# Side-chain replacements in a minibinder for a PadR family regulator

The target was a PadR family transcriptional regulator from Bacillota.

Target sequence: MPESHERMALTEAVFYILLTLKKPLHGYGIMQKVSEMSGDSVQLGSGTLYGAINTLLNKGWIKIHRQEGTSRKKKEYIITDEGLHIAHQELRRLQHLTTLGEDILGGKDND

Starting binder: DDDDEEYLDFALDFLRQVHDEFERRRRRGLSDGVLARMAAAMRDAVAVVVEHGAADEFLSEVDDDDAREFFREAFEEFRRNN

Structure prediction before any mutation:
């Protein structure tokens, strides 16, 4: 497919962020969930997170879900349908890699 | 410009969310480990807020003495090191 010859891999941070946004979250919430999901192996600074959020908004993979009441200060973000499609593509890519890794490094040789 | 204002708004909102977490966890106890992780998580936002002169404005929004001291110490630490 034409899409497959572009940059197909997401950064680990981007993939985690998309996964956290299956439900609406604000910036600190995203950071907390990414740390939790990754077992603290991915630790986003707020500046890095800000840059990633803007990139994902520009790509149309996430959108602003709600600003609390009349305040612009409590933005929440949520994944879009396009973002979900991208996340599923990354999942399939990772599944292929784990299958390959098991074939070469682990499951067959350990028998 | 508009990017600077957006980054400051993001940083202030980030600190408000850390403050909300501080209040939630206070009922269950705030371990030194939790406090250290909060301080680390907000380090960039602290820098942005101090550099834009918004630290006093943020502190005025914090009613709880323990939370205010936590954020005040973070702002002062940044100033001492920069």
């Amino acid at each position: 497919m034409p899409e497959s010859h572009e940059r197909m891999a997401l950064t680990e941070a981007v993939f985690y962020i998309l996964l956290t946004l299956k439900k609406p979250l604000h910036g600190y919430g995203i950071m907390q969930k990414v740390s939790e999901m990754s077992g603290d192996s991915v630790q986003l600074g707020s500046g890095t997170l800000y840059g990633a959020i803007n990139t994902l908004l520009n790509k149309g993979w996430i959108k602003i879900h709600r600003q609390e009441g009349t305040s612009r200060k409590k933005k929440e973000y949520i994944i879009t349908d396009e973002g979900l499609h991208i996340a599923h593509q990354e999942l399939r890519r990772l599944q292929h890699l784990t299958t390959l890794g098991e074939d070469i490094l682990g499951g067959k040789d350990n028998d | 410009d508009d990017d600077d204002e957006e980054y400051l708004d993001f940083a202030l909102d980030f600190l408000r969310q850390v403050h909300d977490e501080f209040e939630r966890r206070r009922r269950r106890g705030l371990s030194d480990g939790v406090l250290a992780r909060m301080a680390a998580a907000m380090r960039d936002a602290v820098a942005v807020v101090v550099e834009h002169g918004a630290a006093d404005e943020f502190l005025s929004e914090v009613d709880d003495d323990d939370a205010r001291e936590f954020f005040r110490e973070a702002f002062e630490e940044f100033r001492r090191n920069n």

All structures and effects on binding were computed predictions, not measurements.

## Candidate 1

Replacing F with Y at position 10 and V with F at position 18, both in the binder's first helix, appeared highly detrimental to predicted binding. F10 had nestled against target S46, L49, Y50 and I53, and V18 against target Y28. Afterwards the binder could not be placed reliably. Either larger side chain might have crowded the interface, and neither was kept.

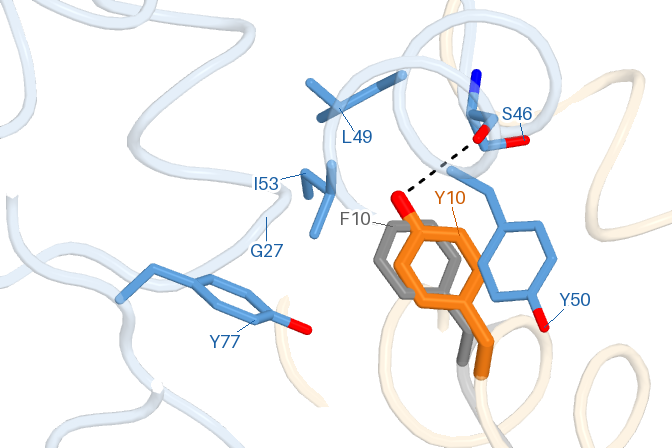
F to Y at position 10, with the old side chain gray, the new one orange and target residues, including Y50 and I53, blue. Only one of the repeated predictions is pictured each time, with dashes for its possible hydrogen bonds; some don't hold up in repeat predictions, and the text doesn't count them.

## Candidate 2

For F to W at position 14, the prediction read as a large gain in affinity. Tryptophan preserved phenylalanine's contacts with target G27, Y28, M31 and S46 and also reached L49, so its broader ring probably filled this largely nonpolar patch better. Binder F10 traded target L49 for G27, and binder E21 gained a hydrogen bond to target Y28. This became the working design.

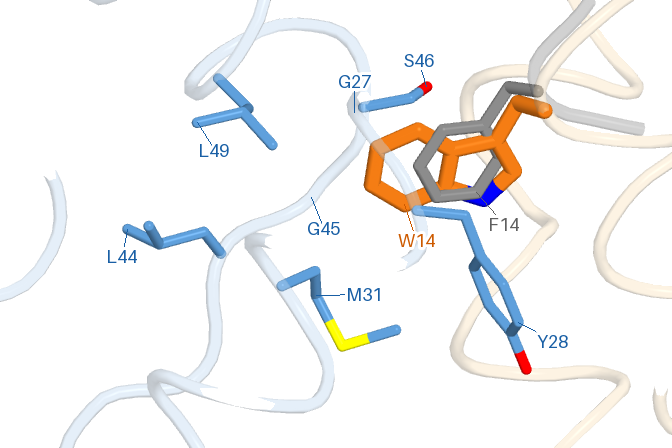
F to W at position 14, beside target Y28, M31 and L49.

## Candidate 3

With F to L at position 10 and D to E at position 13, the complex was expected to be far less stable. F10 had contacted target G27, S46, Y50 and I53, whereas D13 only grazed the target's loops. No dependable binding arrangement emerged, and the pair was dropped. Losing the ring seemed the likelier cause, though it was not isolated.

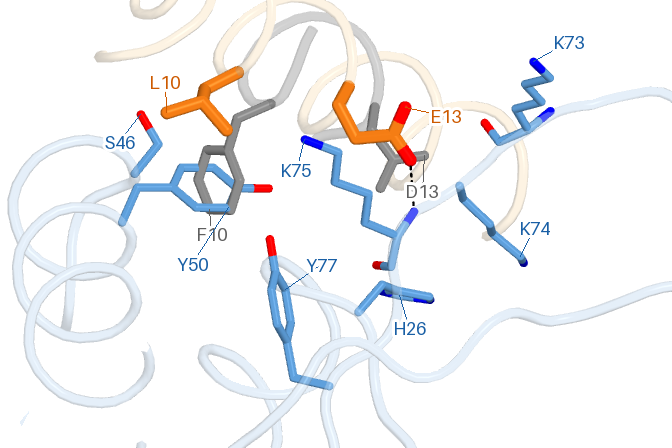
F to L at position 10 and D to E at position 13, near target Y50 and K74.

## Candidate 4

The variant with F to Y at position 10 and R to M at position 16 showed a predicted affinity loss and was discarded. Tyrosine retained target S46 and Y50 but lost G27 and I53, while neither residue at position 16 engaged the target consistently. This suggested that the added hydroxyl fitted poorly where phenylalanine had sat.

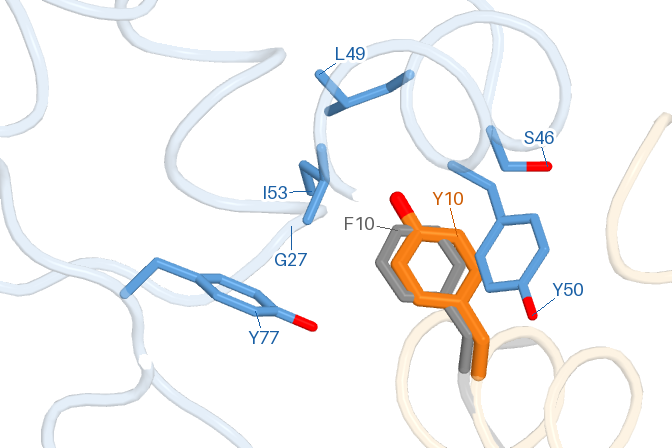
F to Y at position 10, with target G27, S46, Y50 and I53.

## Candidate 5

Changing W to M at position 14 and V to I at position 18 left the modelled hold much looser than the working design's. Isoleucine still met target Y28, but methionine gave up target S46 and L49, and binder E21 lost its hydrogen bond to target Y28. A flexible chain probably replaced the broad ring poorly, despite new contacts elsewhere. Neither replacement was retained.

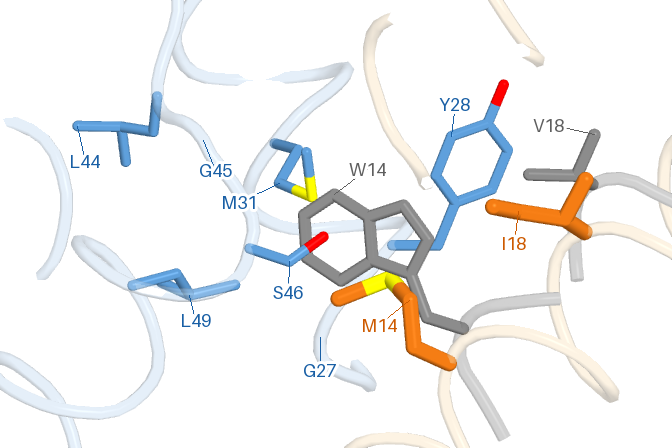
W to M at position 14 and V to I at position 18, beside target Y28 and M31.

## Candidate 6

F to I at position 10 appeared severely detrimental to predicted binding. Where phenylalanine had lain against target G27, S46, Y50 and I53, isoleucine yielded no trustworthy placement of the binder. Hydrophobicity alone was apparently insufficient, perhaps because a branched side chain could not mimic a flat ring. F10 stayed.

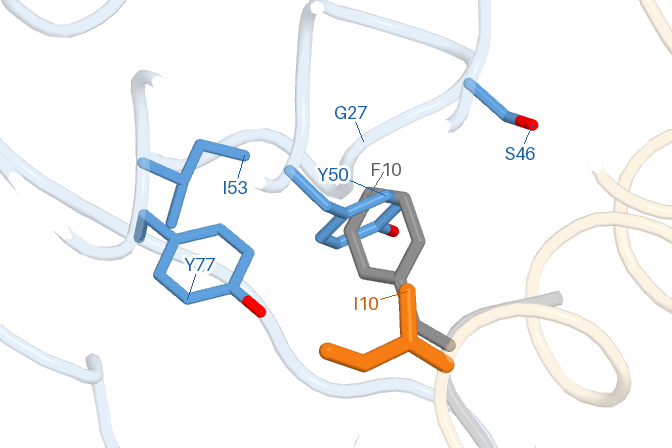
F to I at position 10, near target S46, Y50 and I53.

## Candidate 7

For Q to N at position 17, the predicted verdict was no real difference. The shorter amide still hydrogen-bonded to target H26 and rested against H26 and Y28, which probably explained the tie. The working design was unchanged.

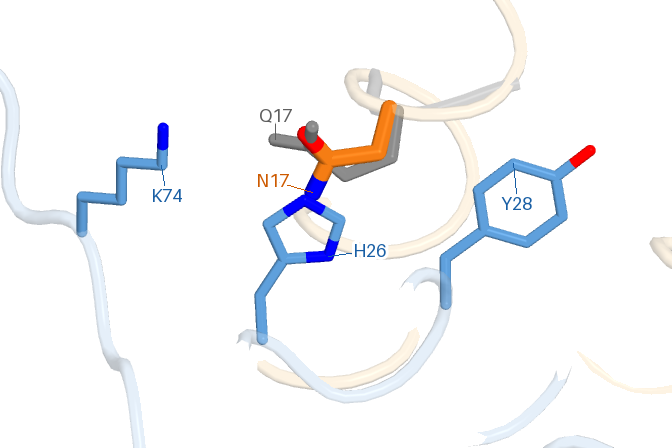
Q to N at position 17, with target H26 and Y28.

## Candidate 8

Given E to Q at position 6 and D to S at position 9, the complex was expected to be about as stable as before. Position 6 still only brushed target Y50, and position 9 remained without a regular partner. Contacts gained elsewhere, including a salt bridge from binder D20 to target K74, brought no evident benefit, and the pair was set aside.

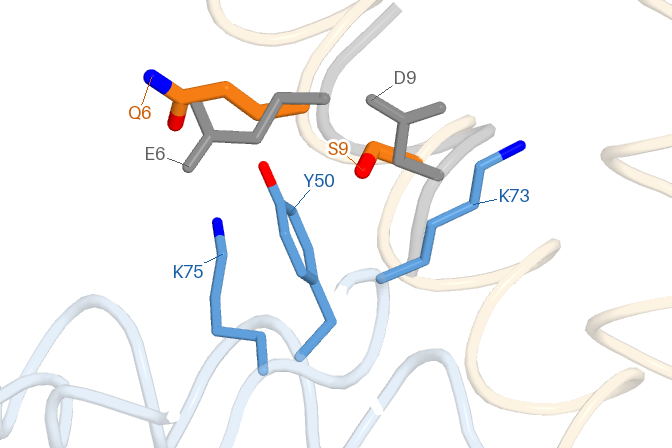
E to Q at position 6 and D to S at position 9, near target Y50 and K73.

## Candidate 9

The variant with D to Y at position 9 gave roughly equal predicted affinity and was not adopted. Tyrosine leaned on target K73, where aspartate had made no lasting contact. Touching a flexible loop lysine may have been worth little.

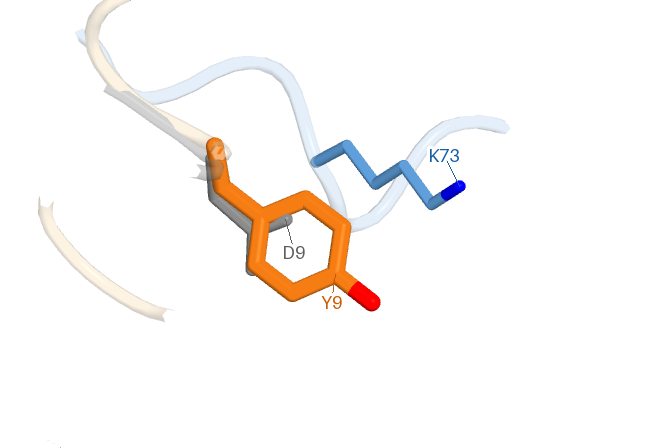
D to Y at position 9, beside target K73.

## Candidate 10

Changing Y to F at position 7 and E to W at position 61 left the computed hold essentially as it was. Position 7 lost target G47 but stayed against Y50, adding a hydrogen bond through its own backbone. Position 61, previously unengaged in the third helix, reached target R72. These changes may have been minor or offsetting, and neither was carried forward.

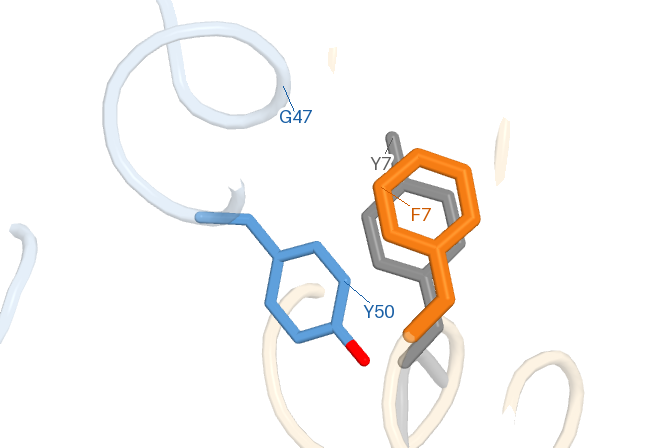
Y to F at position 7, with target G47 and Y50.

## Candidate 11

R to E at position 16 with E to D at position 61 appeared inconsequential for predicted binding. Neither position had held a steady partner, and D61 still lacked one, but E16 formed a salt bridge with target K74. Exposed charge pairs often barely repay the cost of shedding water, which may have applied here. The working design stood.

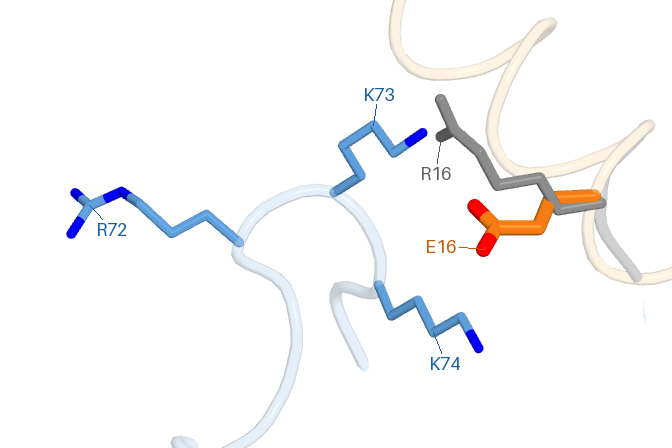
R to E at position 16, near target K73 and K74.

## Candidate 12

For Y to R at position 7 and E to D at position 21, the prediction pointed to a gain in affinity. Arginine kept target Y50 but not G47, and aspartate preserved glutamate's hydrogen bonds to target Y28 and Q32. Target Y50 also acquired a hydrogen bond from binder D3 and packing from binder E6. That fuller enclosure may have helped, though neither replacement could be credited alone. Both entered the working design.

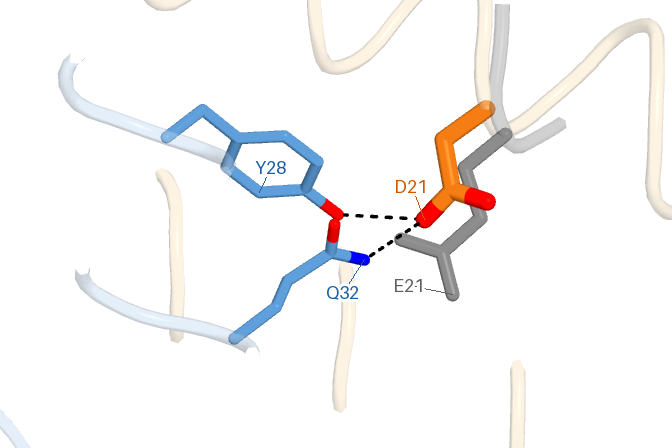
E to D at position 21, beside target Y28 and Q32.

## Candidate 13

Once the binder acquired Q to G at position 17 and R to E at position 24, the complex was predicted to be more stable. Glycine surrendered the hydrogen bond to target H26 and most contact with H26 and Y28, while position 24 had no consistent partner either way. However, binder F10 reached target Y77, binder D13 hydrogen-bonded to the backbone of target K75, and binder R16 met target K74. Although glycine usually weakens helices, removing a side chain perhaps let this one settle closer. Both replacements were kept, their separate effects unknown.

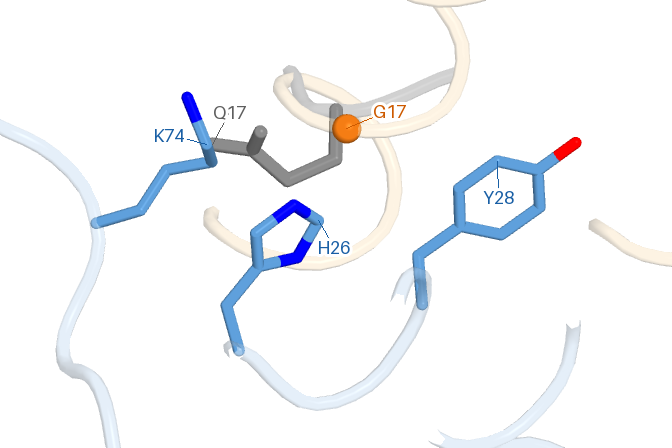
Q to G at position 17, with target H26, Y28 and K74.

## Candidate 14

The variant with R to Y at position 7 and W to F at position 14 registered a predicted affinity loss. Tyrosine regained target G47, but binder D3 and E6 lost their interactions with target Y50. The smaller ring at position 14 no longer reached target G45 or L49. Either reversal could have contributed, and both were rejected.

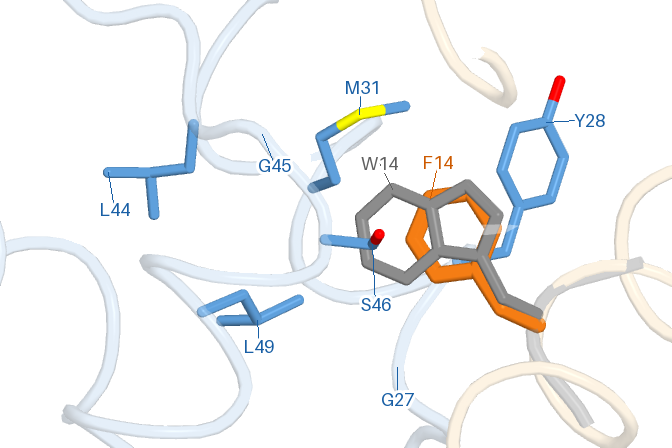
W to F at position 14, near target Y28, G45 and L49.

## Candidate 15

R to S at position 16 left the modelled grip about level with the working design's. Both side chains touched target K74, suggesting that neither length nor positive charge mattered much here. Arginine remained.

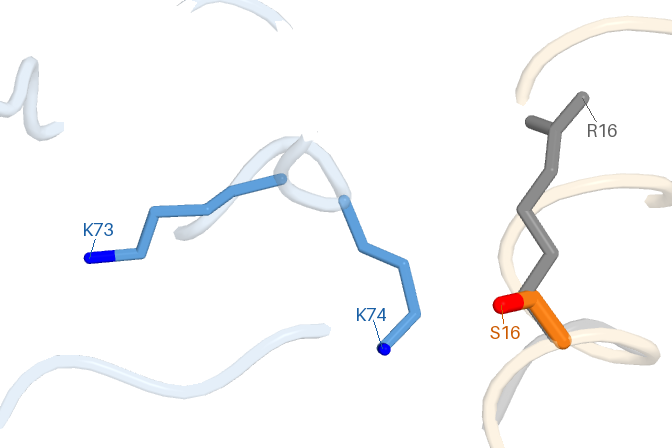
R to S at position 16, beside target K73 and K74.

## Candidate 16

D to V at position 3 with W to L at position 14 appeared detrimental to predicted binding. Valine lost aspartate's hydrogen bonds to target Y50. Leucine kept target Y28, M31 and S46 but not G27, G45 or L49. New contacts from A41 and D44 in the binder's second helix apparently did not compensate, and the pair was dropped.

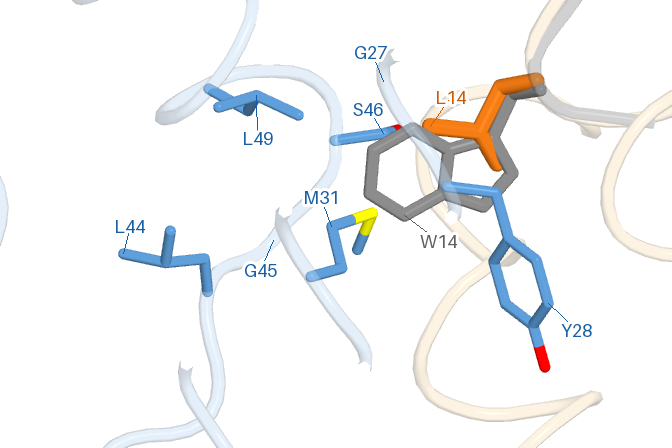
W to L at position 14, with target Y28, M31, S46 and L49.

## The final design

Candidate 13 was the best overall and was predicted to bind far better than the start. It carried Y to R at position 7, F to W at position 14, Q to G at position 17, E to D at position 21 and R to E at position 24.

Final sequence: DDDDEERLDFALDWLRGVHDDFEERRRRGLSDGVLARMAAAMRDAVAVVVEHGAADEFLSEVDDDDAREFFREAFEEFRRNN

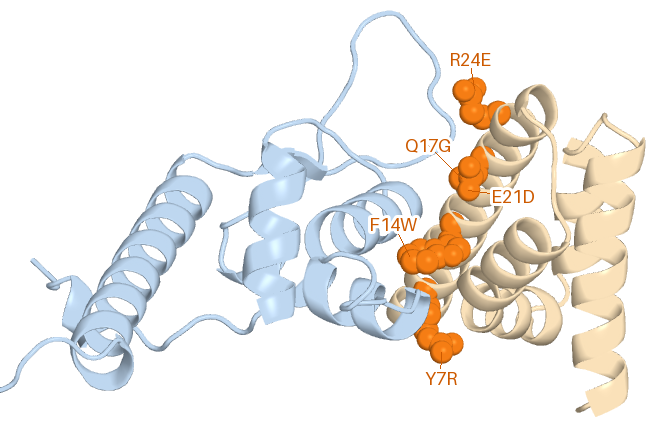
The final complex, with the target pale blue, the binder pale orange and side chains that differ from the start as orange spheres.

## What this target wanted

The predictions favored two aromatic anchors on one face of the binder's first helix: F10 against target G27, S46, L49, Y50 and Y77, and W14 across target G27, Y28, M31, G45, S46 and L49. Every candidate with Y, L or I at position 10, or with W14 changed to F, M or L, fared worse, although most carried a second replacement.

Around these anchors, the favored binder surrounded target Y50 with D3, E6 and R7, set nonpolar V18 against target Y28, and used acidic D21 to hydrogen-bond with target Y28 and Q32. Position 17 needed no side chain, at least alongside binder E24. New contacts from positions 9, 16 or 61 to the target's basic loop brought no clear predicted gain. Above all, the predictions argued against trading either anchoring ring for a nonaromatic side chain.